Interviewer: The target is a STAS/SEC14 domain-containing protein from Moorena.

Target sequence: MENLKVEAQLSYDQLLRAVEQLSLSELEKVGAYIISLQAQRKAPSLSSDQARLLITINQGVPADIQNRYDELIQKRKMETLTAEQYKELLALSDQVETIEAKRVEAMAELARLRQISLSTLMADLDIHLPGNV

Starting antibody, numbered sequentially along each chain: VH: EVQLVESGGGLVKPGGSLKLSCAASGFKFIVSEMSWVRQTPEKRLELVAHISNVLGSTYYPDTVKGRFTISRDNAKNTLYLQMSSLKSEDTAMYYCTRYHAEVPKLMYWGQGTTLTVSS VL: DIVMTQSHKFMSTSVGDRVSITCKASQDVRNYLAWYQQRPGQSPKLLIYSYSIRATGVPDRFTGSGSGTDFTFTISSVQAEDLAVYYCQQHLSFPFTFGGGTKLEIK

This is the structural model for those sequences.
């Protein structure tokens, strides 16, 4: 669906009523934008590009996906994983890897913009990647 | 489709140096662990270098430690093996591999590139 | 280092026969045991992982069994295209190590 661009003045109450009309997915998008805007205002030297990278970095794998993935990994380690659960683990692995790749790419770009190493950035942000060995 | 394509092999004299490359596609390289595995003329398979994901922790067996360096360029989806102080026993086919500790189906092997170390 | 031993370097068989290849680990490797097939002129191909689970597209005639330190790879009815070297591998701990390989020869 194509969006029409409309400029209007809104009272705070009108804005809240408009937000109440949003679908769950639209609310999630607006919420992420609000978090970005708060981060930008709390760090006034932070550029708009850096604020967007921080949103991506702070967004992790959704909790339900992460919890199910971790459960299946534990079953894999305990050798109680069924064939159907292994198929599910493969699909979750793809989702987790996709989200983590975007997150790491954002961290690498932010480190470049701040002219620091990736490891320094992760220490500054208190980020710990899950270990794979 | 996953692809791992090695290149850079050749003939080198003892004491020489050579750098291998592995172009990766079809998977999320930046979050993947990668390895170099070699196959000797006697058909023995041997891990020679391993690199973890983003932060790049490395492992080397004693046979190559100090002589071989694994590295990655995540922007180019490329894995490297820098080899120096080469010996005749380093003669082998070198394979680029993707590793996953808990989901072995995600382990892949390239076609290999040949290193020959000879006078 | 965990030593992986394949007691037979060569095995000779006929099309249709059942053949079993053994692999012994010097330490318990739990389920971090894989079997690879390497046909002449090709790179190793994963057939079995977690000691018993077939990789995608691997025919039912290939099976794996065992536990801990003693593992068996079985081809229930050998085909002509099964001419290859078969390797076991542990990936529980570094360095990941391979068996010496068992070459299957078809009569």
């Amino acid at each position: 669906m194509e969006n029409l661009k409309v400029e209007a003045q809104l009272s705070y109450d009108q804005l809240l009523r408009a937000v109440e009309q949003l679908s769950l997915s639209e609310l999630e998008k607006v919420g992420a934008y609000i978090i970005s805007l708060q981060a930008q205002r709390k760090a006034p030297s932070l550029s708009s590009d850096q604020a967007r990278l921080l949103i991506t970095i702070n967004q992790g794998v959704p909790a339900d996906i992460q919890n199910r993935y971790d459960e299946l990994i534990q079953k894999r380690k305990m050798e109680t994983l069924t064939a159907e659960q292994y198929k599910e683990l493969l699909a979750l692995s793809d989702q987790v890897e996709t989200i983590e790749a975007k997150r790491v790419e954002a961290m690498a770009e932010l480190a470049r913009l701040r002219q620091i190493s990736l490891s320094t950035l992760m220490a500054d942000l208190d980020i710990h990647l899950p270990g794979n060995v | 489709e996953v692809q791992l394509v090695e290149s850079g092999g050749g003939l080198v004299k003892p004491g020489g140096s050579l750098k291998l490359s592995c172009a990766a596609s079809g998977f999320k390289f930046i979050v993947s662990e990668m390895s170099w595995v070699r196959q000797t003329p006697e058909k023995r398979l041997e891990l020679v270098a391993h690199i973890s994901n983003v932060l790049g922790s490395t492992y080397y067996p004693d046979t190559v430690k100090g002589r071989f360096t694994i590295s990655r360029d995540n922007a180019k989806n490329t894995l490297y093996l820098q080899m120096s102080s080469l010996k005749s026993e380093d003669t082998a086919m070198y394979y680029c591999t993707r590793y996953h500790a808990e989901v072995p189906k995600l382990m892949y092997w390239g076609q290999g590139t040949t290193l020959t170390v000879s006078s | 280092d965990i030593v992986m031993t394949q007691s037979h370097k060569f095995m000779s068989t006929s099309v249709g026969d059942r053949v079993s290849i053994t692999c012994k680990a010097s330490q318990d490797v739990r389920n971090y045991l894989a079997w690879y097939q390497q046909r002449p002129g090709q790179s190793p191909k994963l057939l079995i992982y977690s000691y018993s689970i077939r990789a995608t597209g691997v025919p039912d005639r290939f099976t794996g069994s065992g536990s801990g330190t003693d593992f068996t790879f079985t081809i229930s009815s050998v085909q002509a295209e099964d001419l290859a070297v078969y390797y076991c591998q542990q990936h529980l701990s570094f360095p990941f190590t391979f068996g010496g390989g068992t070459k299957l020869e078809i009569k």

Designer: All structures here are modeled, so every effect on binding is a prediction, not a measurement.

Interviewer: With H: and L: marking the antibody chains and target residues unprefixed, what does H:Lys28Pro + H:Glu102Trp + H:Lys105Met do?

Designer: H:Lys28 lies against Glu97, Thr98 and Ala101. H:Glu102 contacts Ile73, Arg76 and Lys77, and H:Lys105 touches Leu90. The calculation strongly favors this design, which becomes the parent sequence. Proline lets go of Ala101, tryptophan additionally reaches Gly131, Asn132 and Val133, and methionine adds Tyr86. Nonpolar side chains probably suit these surfaces better, though no single change can take the credit.

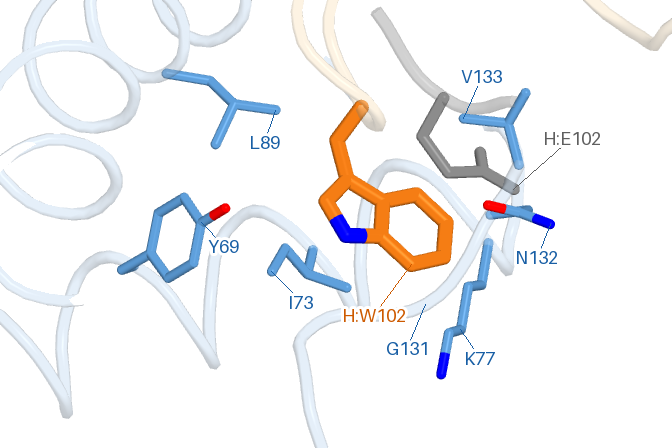
H:Glu102Trp near Ile73, Lys77 and Val133, with old side chain gray, new orange and target blue. Only one of the repeated predictions is pictured each time, with dashes for its possible hydrogen bonds; the text follows the consensus of the predictions, so the two can differ.

Interviewer: And H:Val103Ile + L:Tyr32Phe?

Designer: H:Val103 sits against Tyr86, Leu89 and Leu90, and L:Tyr32 against Arg76. The pair is favored and joins the parent sequence. Isoleucine keeps only Leu89 in this model, and phenylalanine stays on Arg76, so the contacts don't explain the gain.

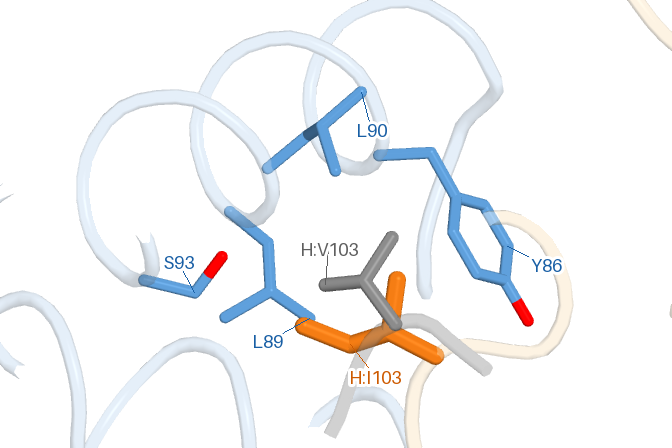
H:Val103Ile beside Tyr86, Leu89 and Leu90.

Interviewer: What about H:Glu33Ile, in CDR-H1?

Designer: The glutamate only grazes Asn132. Replacing it is strongly disfavored. Isoleucine reaches Val133, but H:Trp102 loses its packing on Arg76, and light-chain hydrogen bonds to Arg76 and Lys77 disappear. Those distant losses may outweigh the local gain.

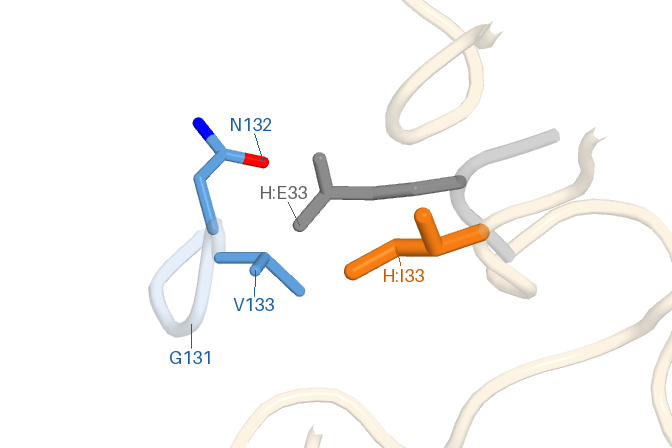
H:Glu33Ile near Asn132 and Val133.

Interviewer: How does L:Asn31Val + L:Tyr49Phe + L:Ile53Asn fare?

Designer: L:Asn31 hydrogen-bonds to Arg76 and Glu79, while the other two rest on Tyr86. This design is disfavored. Phenylalanine keeps Tyr86, but valine touches Glu79 without either hydrogen bond, and the new asparagine leaves the target. Either loss could be responsible.

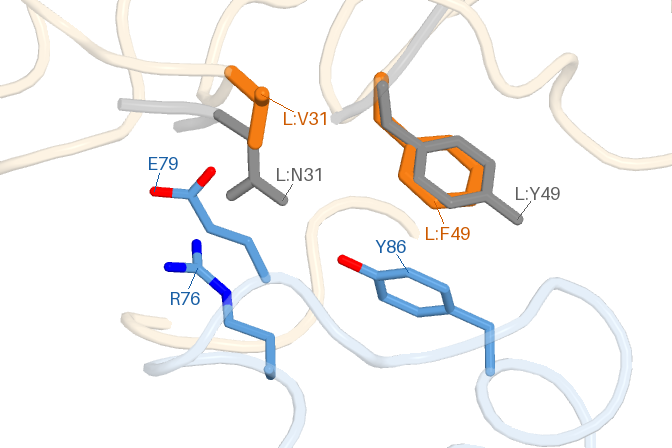
L:Asn31Val and L:Tyr49Phe with Arg76, Glu79 and Tyr86.

Interviewer: What happens with H:Ser32Gln + H:His100Tyr?

Designer: The serine has no lasting target contact, and the histidine brushes Tyr69, Glu97 and Asn132. The calculation strongly disfavors the pair and cannot place the antibody reliably. Both replacements are larger, so crowding is possible, but that is a guess.

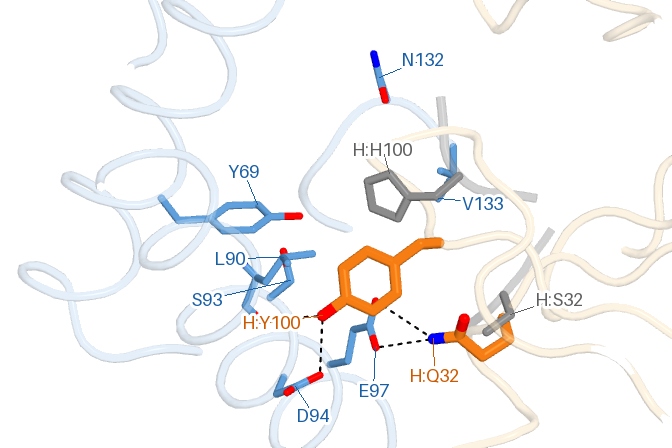
H:Ser32Gln and H:His100Tyr near Tyr69, Glu97 and Asn132.

Interviewer: And H:Glu33Tyr + H:Trp102Phe + H:Met107His?

Designer: H:Glu33 skims Asn132, H:Trp102 contacts Ile73, Arg76 and Lys77, and H:Met107 has no stable partner. The combination is disfavored. The antibody shifts, with tyrosine hydrogen-bonding to the Pro130 and Gly131 backbone and histidine meeting Leu90. Phenylalanine keeps Ile73 but trades Arg76 and Lys77 for Tyr69, Pro130 and Val133, perhaps a poor exchange.

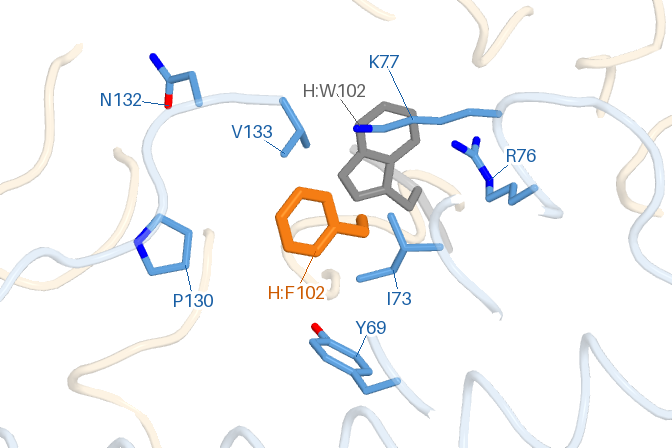
H:Trp102Phe among Tyr69, Ile73, Arg76 and Lys77.

Interviewer: What does H:Asn53Arg do in CDR-H2?

Designer: The asparagine makes only glancing contact with Leu129. Arginine is favored and enters the parent sequence. It forms a salt bridge with Glu100 and a hydrogen bond to the Pro130 backbone, while neighboring H:Ser52 engages Asn132 and Val133. Its length and positive charge probably let it link the helix carrying Glu100 to the target's C-terminal tail.

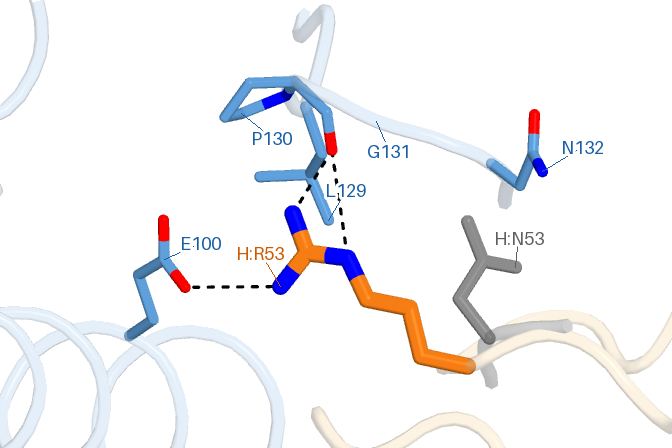
H:Asn53Arg with Glu100, Leu129 and Pro130.

Interviewer: In the same loop, what about H:Ser52Val + H:Ser57Glu?

Designer: Both serines hydrogen-bond to the Val133 backbone, and H:Ser52 also nestles against Asn132. These changes are strongly disfavored. Valine scarcely reaches Val133, and glutamate loses contact. Neither can donate a side-chain hydrogen bond as serine does, which likely loosens the hold on the tail.

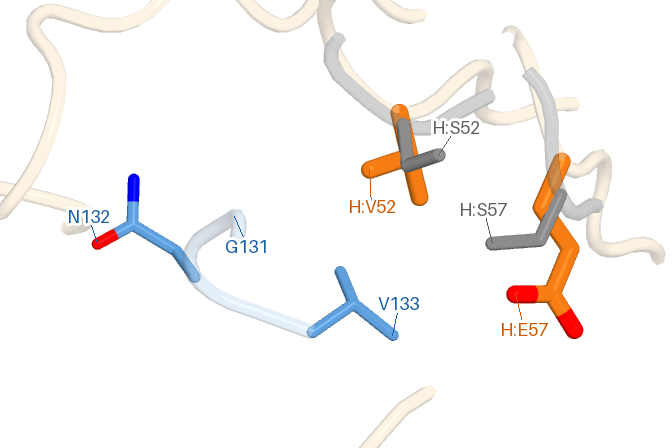
H:Ser52Val and H:Ser57Glu near Asn132 and Val133.

Interviewer: How about L:Tyr49Lys?

Designer: This framework tyrosine leans on Tyr86. The calculation strongly disfavors lysine here. It still touches Tyr86, but the antibody moves and H:Ser52 releases the tail. A flexible, charged side chain may position the antibody less well than a ring does.

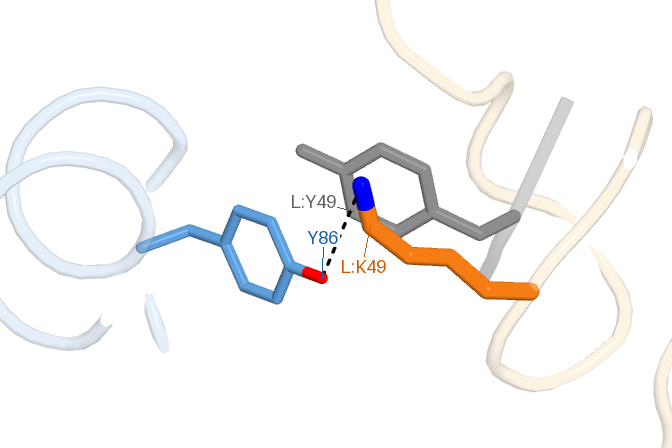
L:Tyr49Lys beside Tyr86.

Interviewer: And H:Arg53Leu + L:Arg30His?

Designer: H:Arg53 pairs with Glu100 and L:Arg30 with Glu79, and they also bond to the backbone of Pro130 and Lys77, respectively. The design is strongly disfavored. Leucine merely rests on Pro130, histidine keeps a hydrogen bond to Glu79, and H:Ser52 loses the tail. Removing both salt bridges is a likely cause.

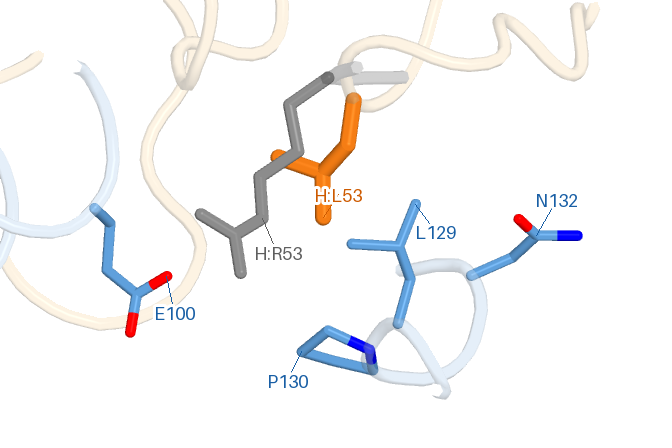
H:Arg53Leu near Glu100 and Pro130.

Interviewer: What comes of H:Ile30Arg + H:Val54Tyr + L:Tyr49Asn?

Designer: H:Ile30 covers Ala101 and Val104, H:Val54 meets Val104, Leu129 and Val133, and L:Tyr49 touches Tyr86. Together the changes are strongly disfavored, and no dependable binding arrangement emerges. Charge and bulk may not fit around Val104, or the lost ring may matter.

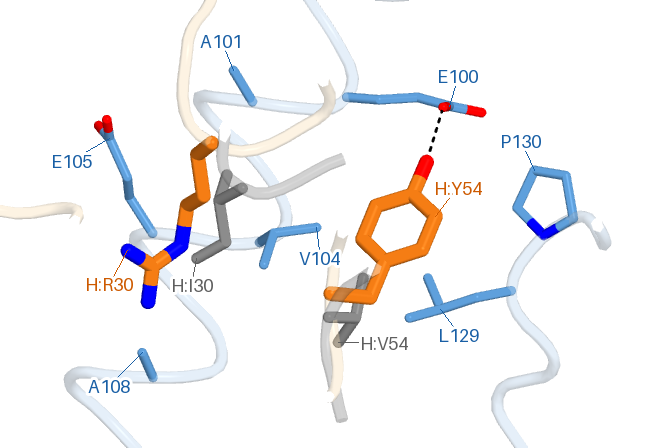
H:Ile30Arg and H:Val54Tyr near Ala101, Val104 and Leu129.

Interviewer: What about H:Arg98Val?

Designer: This CDR-H3 arginine forms a salt bridge with Glu97. Valine is strongly disfavored, leaving the antibody's placement uncertain. Being short and neutral, it cannot replace that charge pair, which suggests an anchoring role, although the arginine may also support its own loop.

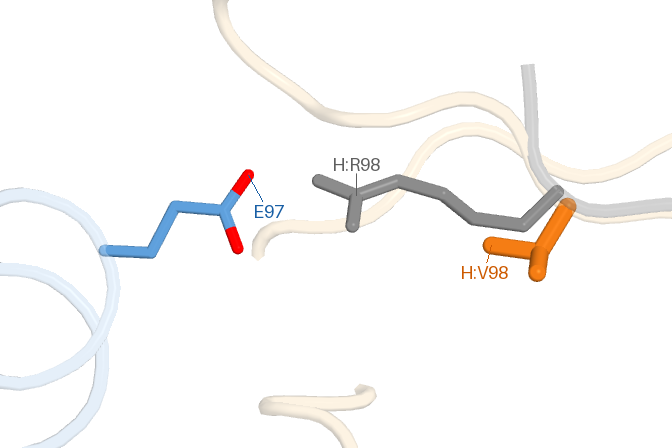
H:Arg98Val with Glu97.

Interviewer: And H:Glu33Asp + H:Gly56Pro?

Designer: The originals lightly touch Asn132 and Val133, respectively. The calculation strongly disfavors this pair. Aspartate settles against Asn132, but proline has no lasting contact and H:Ser52 loses its hold. Proline's restricted backbone may distort CDR-H2, though the shortened acid could contribute too.

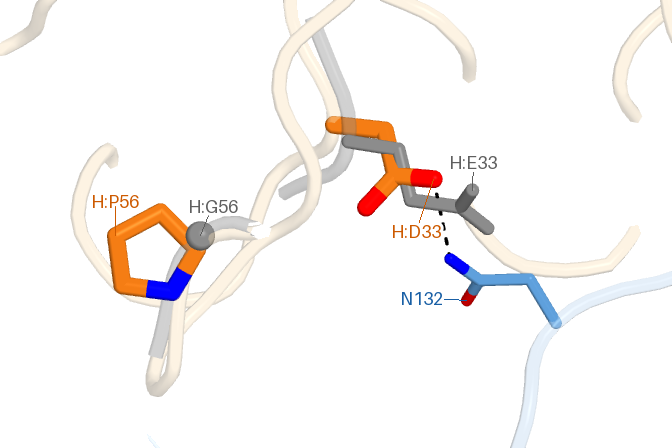
H:Glu33Asp and H:Gly56Pro near Asn132.

Interviewer: How does H:Leu55Phe compare?

Designer: The leucine fits against Leu118, Ser119, Met122 and Val133. Phenylalanine is disfavored. It keeps the first three but loses Val133, and H:Ser52 drops its hydrogen bond to that residue. The wider ring may displace the tail.

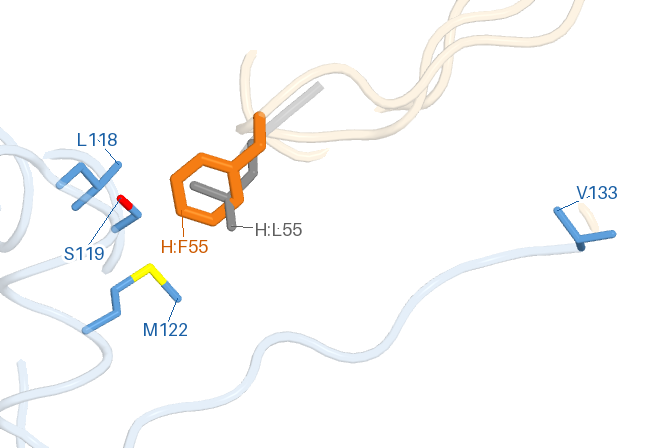
H:Leu55Phe among Leu118, Ser119, Met122 and Val133.

Interviewer: What does H:Arg53Asn + H:Ala101Pro + H:Trp102Glu give?

Designer: H:Arg53 holds Glu100 and Pro130. H:Ala101 and H:Trp102 make backbone hydrogen bonds to Arg76, and the tryptophan also covers Ile73 and Lys77. This design is strongly disfavored. Asparagine only brushes Leu129, proline loses Arg76, and H:Ser52 releases the tail. Glutamate gains a salt bridge with Lys77, apparently too little to compensate.

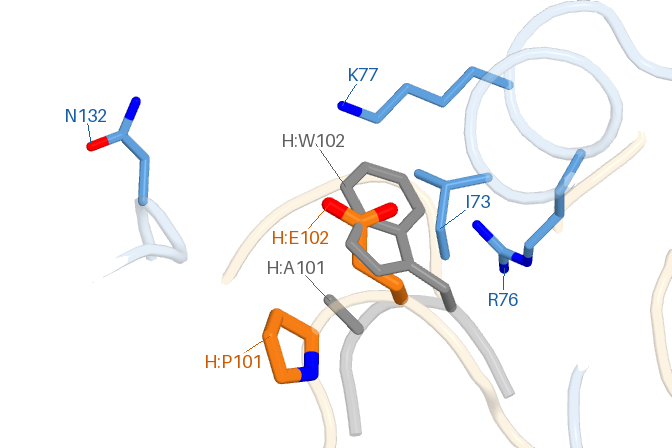
H:Ala101Pro and H:Trp102Glu near Ile73, Arg76 and Lys77.

Interviewer: Which design is best overall?

Designer: The one carrying H:Lys28Pro + H:Asn53Arg + H:Glu102Trp + H:Val103Ile + H:Lys105Met + L:Tyr32Phe. The calculation strongly favors it over the start and models its interface confidently.

Its sequence is: VH: EVQLVESGGGLVKPGGSLKLSCAASGFPFIVSEMSWVRQTPEKRLELVAHISRVLGSTYYPDTVKGRFTISRDNAKNTLYLQMSSLKSEDTAMYYCTRYHAWIPMLMYWGQGTTLTVSS VL: DIVMTQSHKFMSTSVGDRVSITCKASQDVRNFLAWYQQRPGQSPKLLIYSYSIRATGVPDRFTGSGSGTDFTFTISSVQAEDLAVYYCQQHLSFPFTFGGGTKLEIK

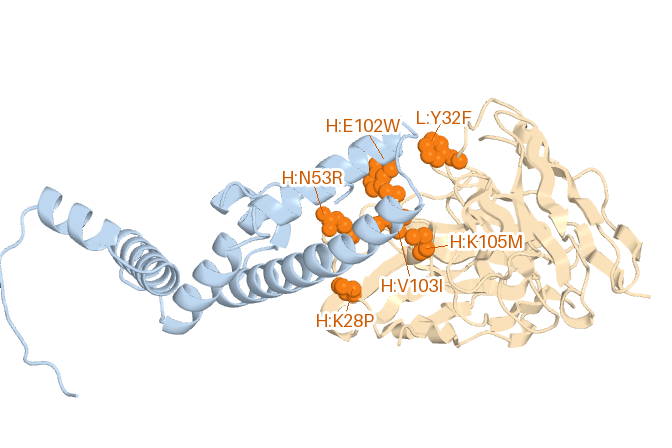
The final complex, with target pale blue, antibody pale orange and changed side chains as orange spheres.

Interviewer: So what does this target want from a binder?

Designer: The predictions favor arginines facing its acidic residues: H:Arg98 at Glu97, H:Arg53 at Glu100 and, less certainly, L:Arg30 at Glu79. They favor nonpolar coverage too, with H:Trp102 over Ile73, Arg76 and Lys77, and H:Ile103, H:Met105 and L:Tyr49 along the Tyr86, Leu89 and Leu90 patch. Aliphatic H:Ile30, H:Val54 and H:Leu55 appear to suit the surface spanning Val104, Leu118 and Met122, while small hydrogen-bonding H:Ser52 and H:Ser57 hold the Val133 backbone.

They argue against removing those arginines, putting lysine at L:49 or phenylalanine at H:55, and disturbing the grip on Arg76 or the tail. Even a residue with little contact, such as H:Glu33, can be costly to replace.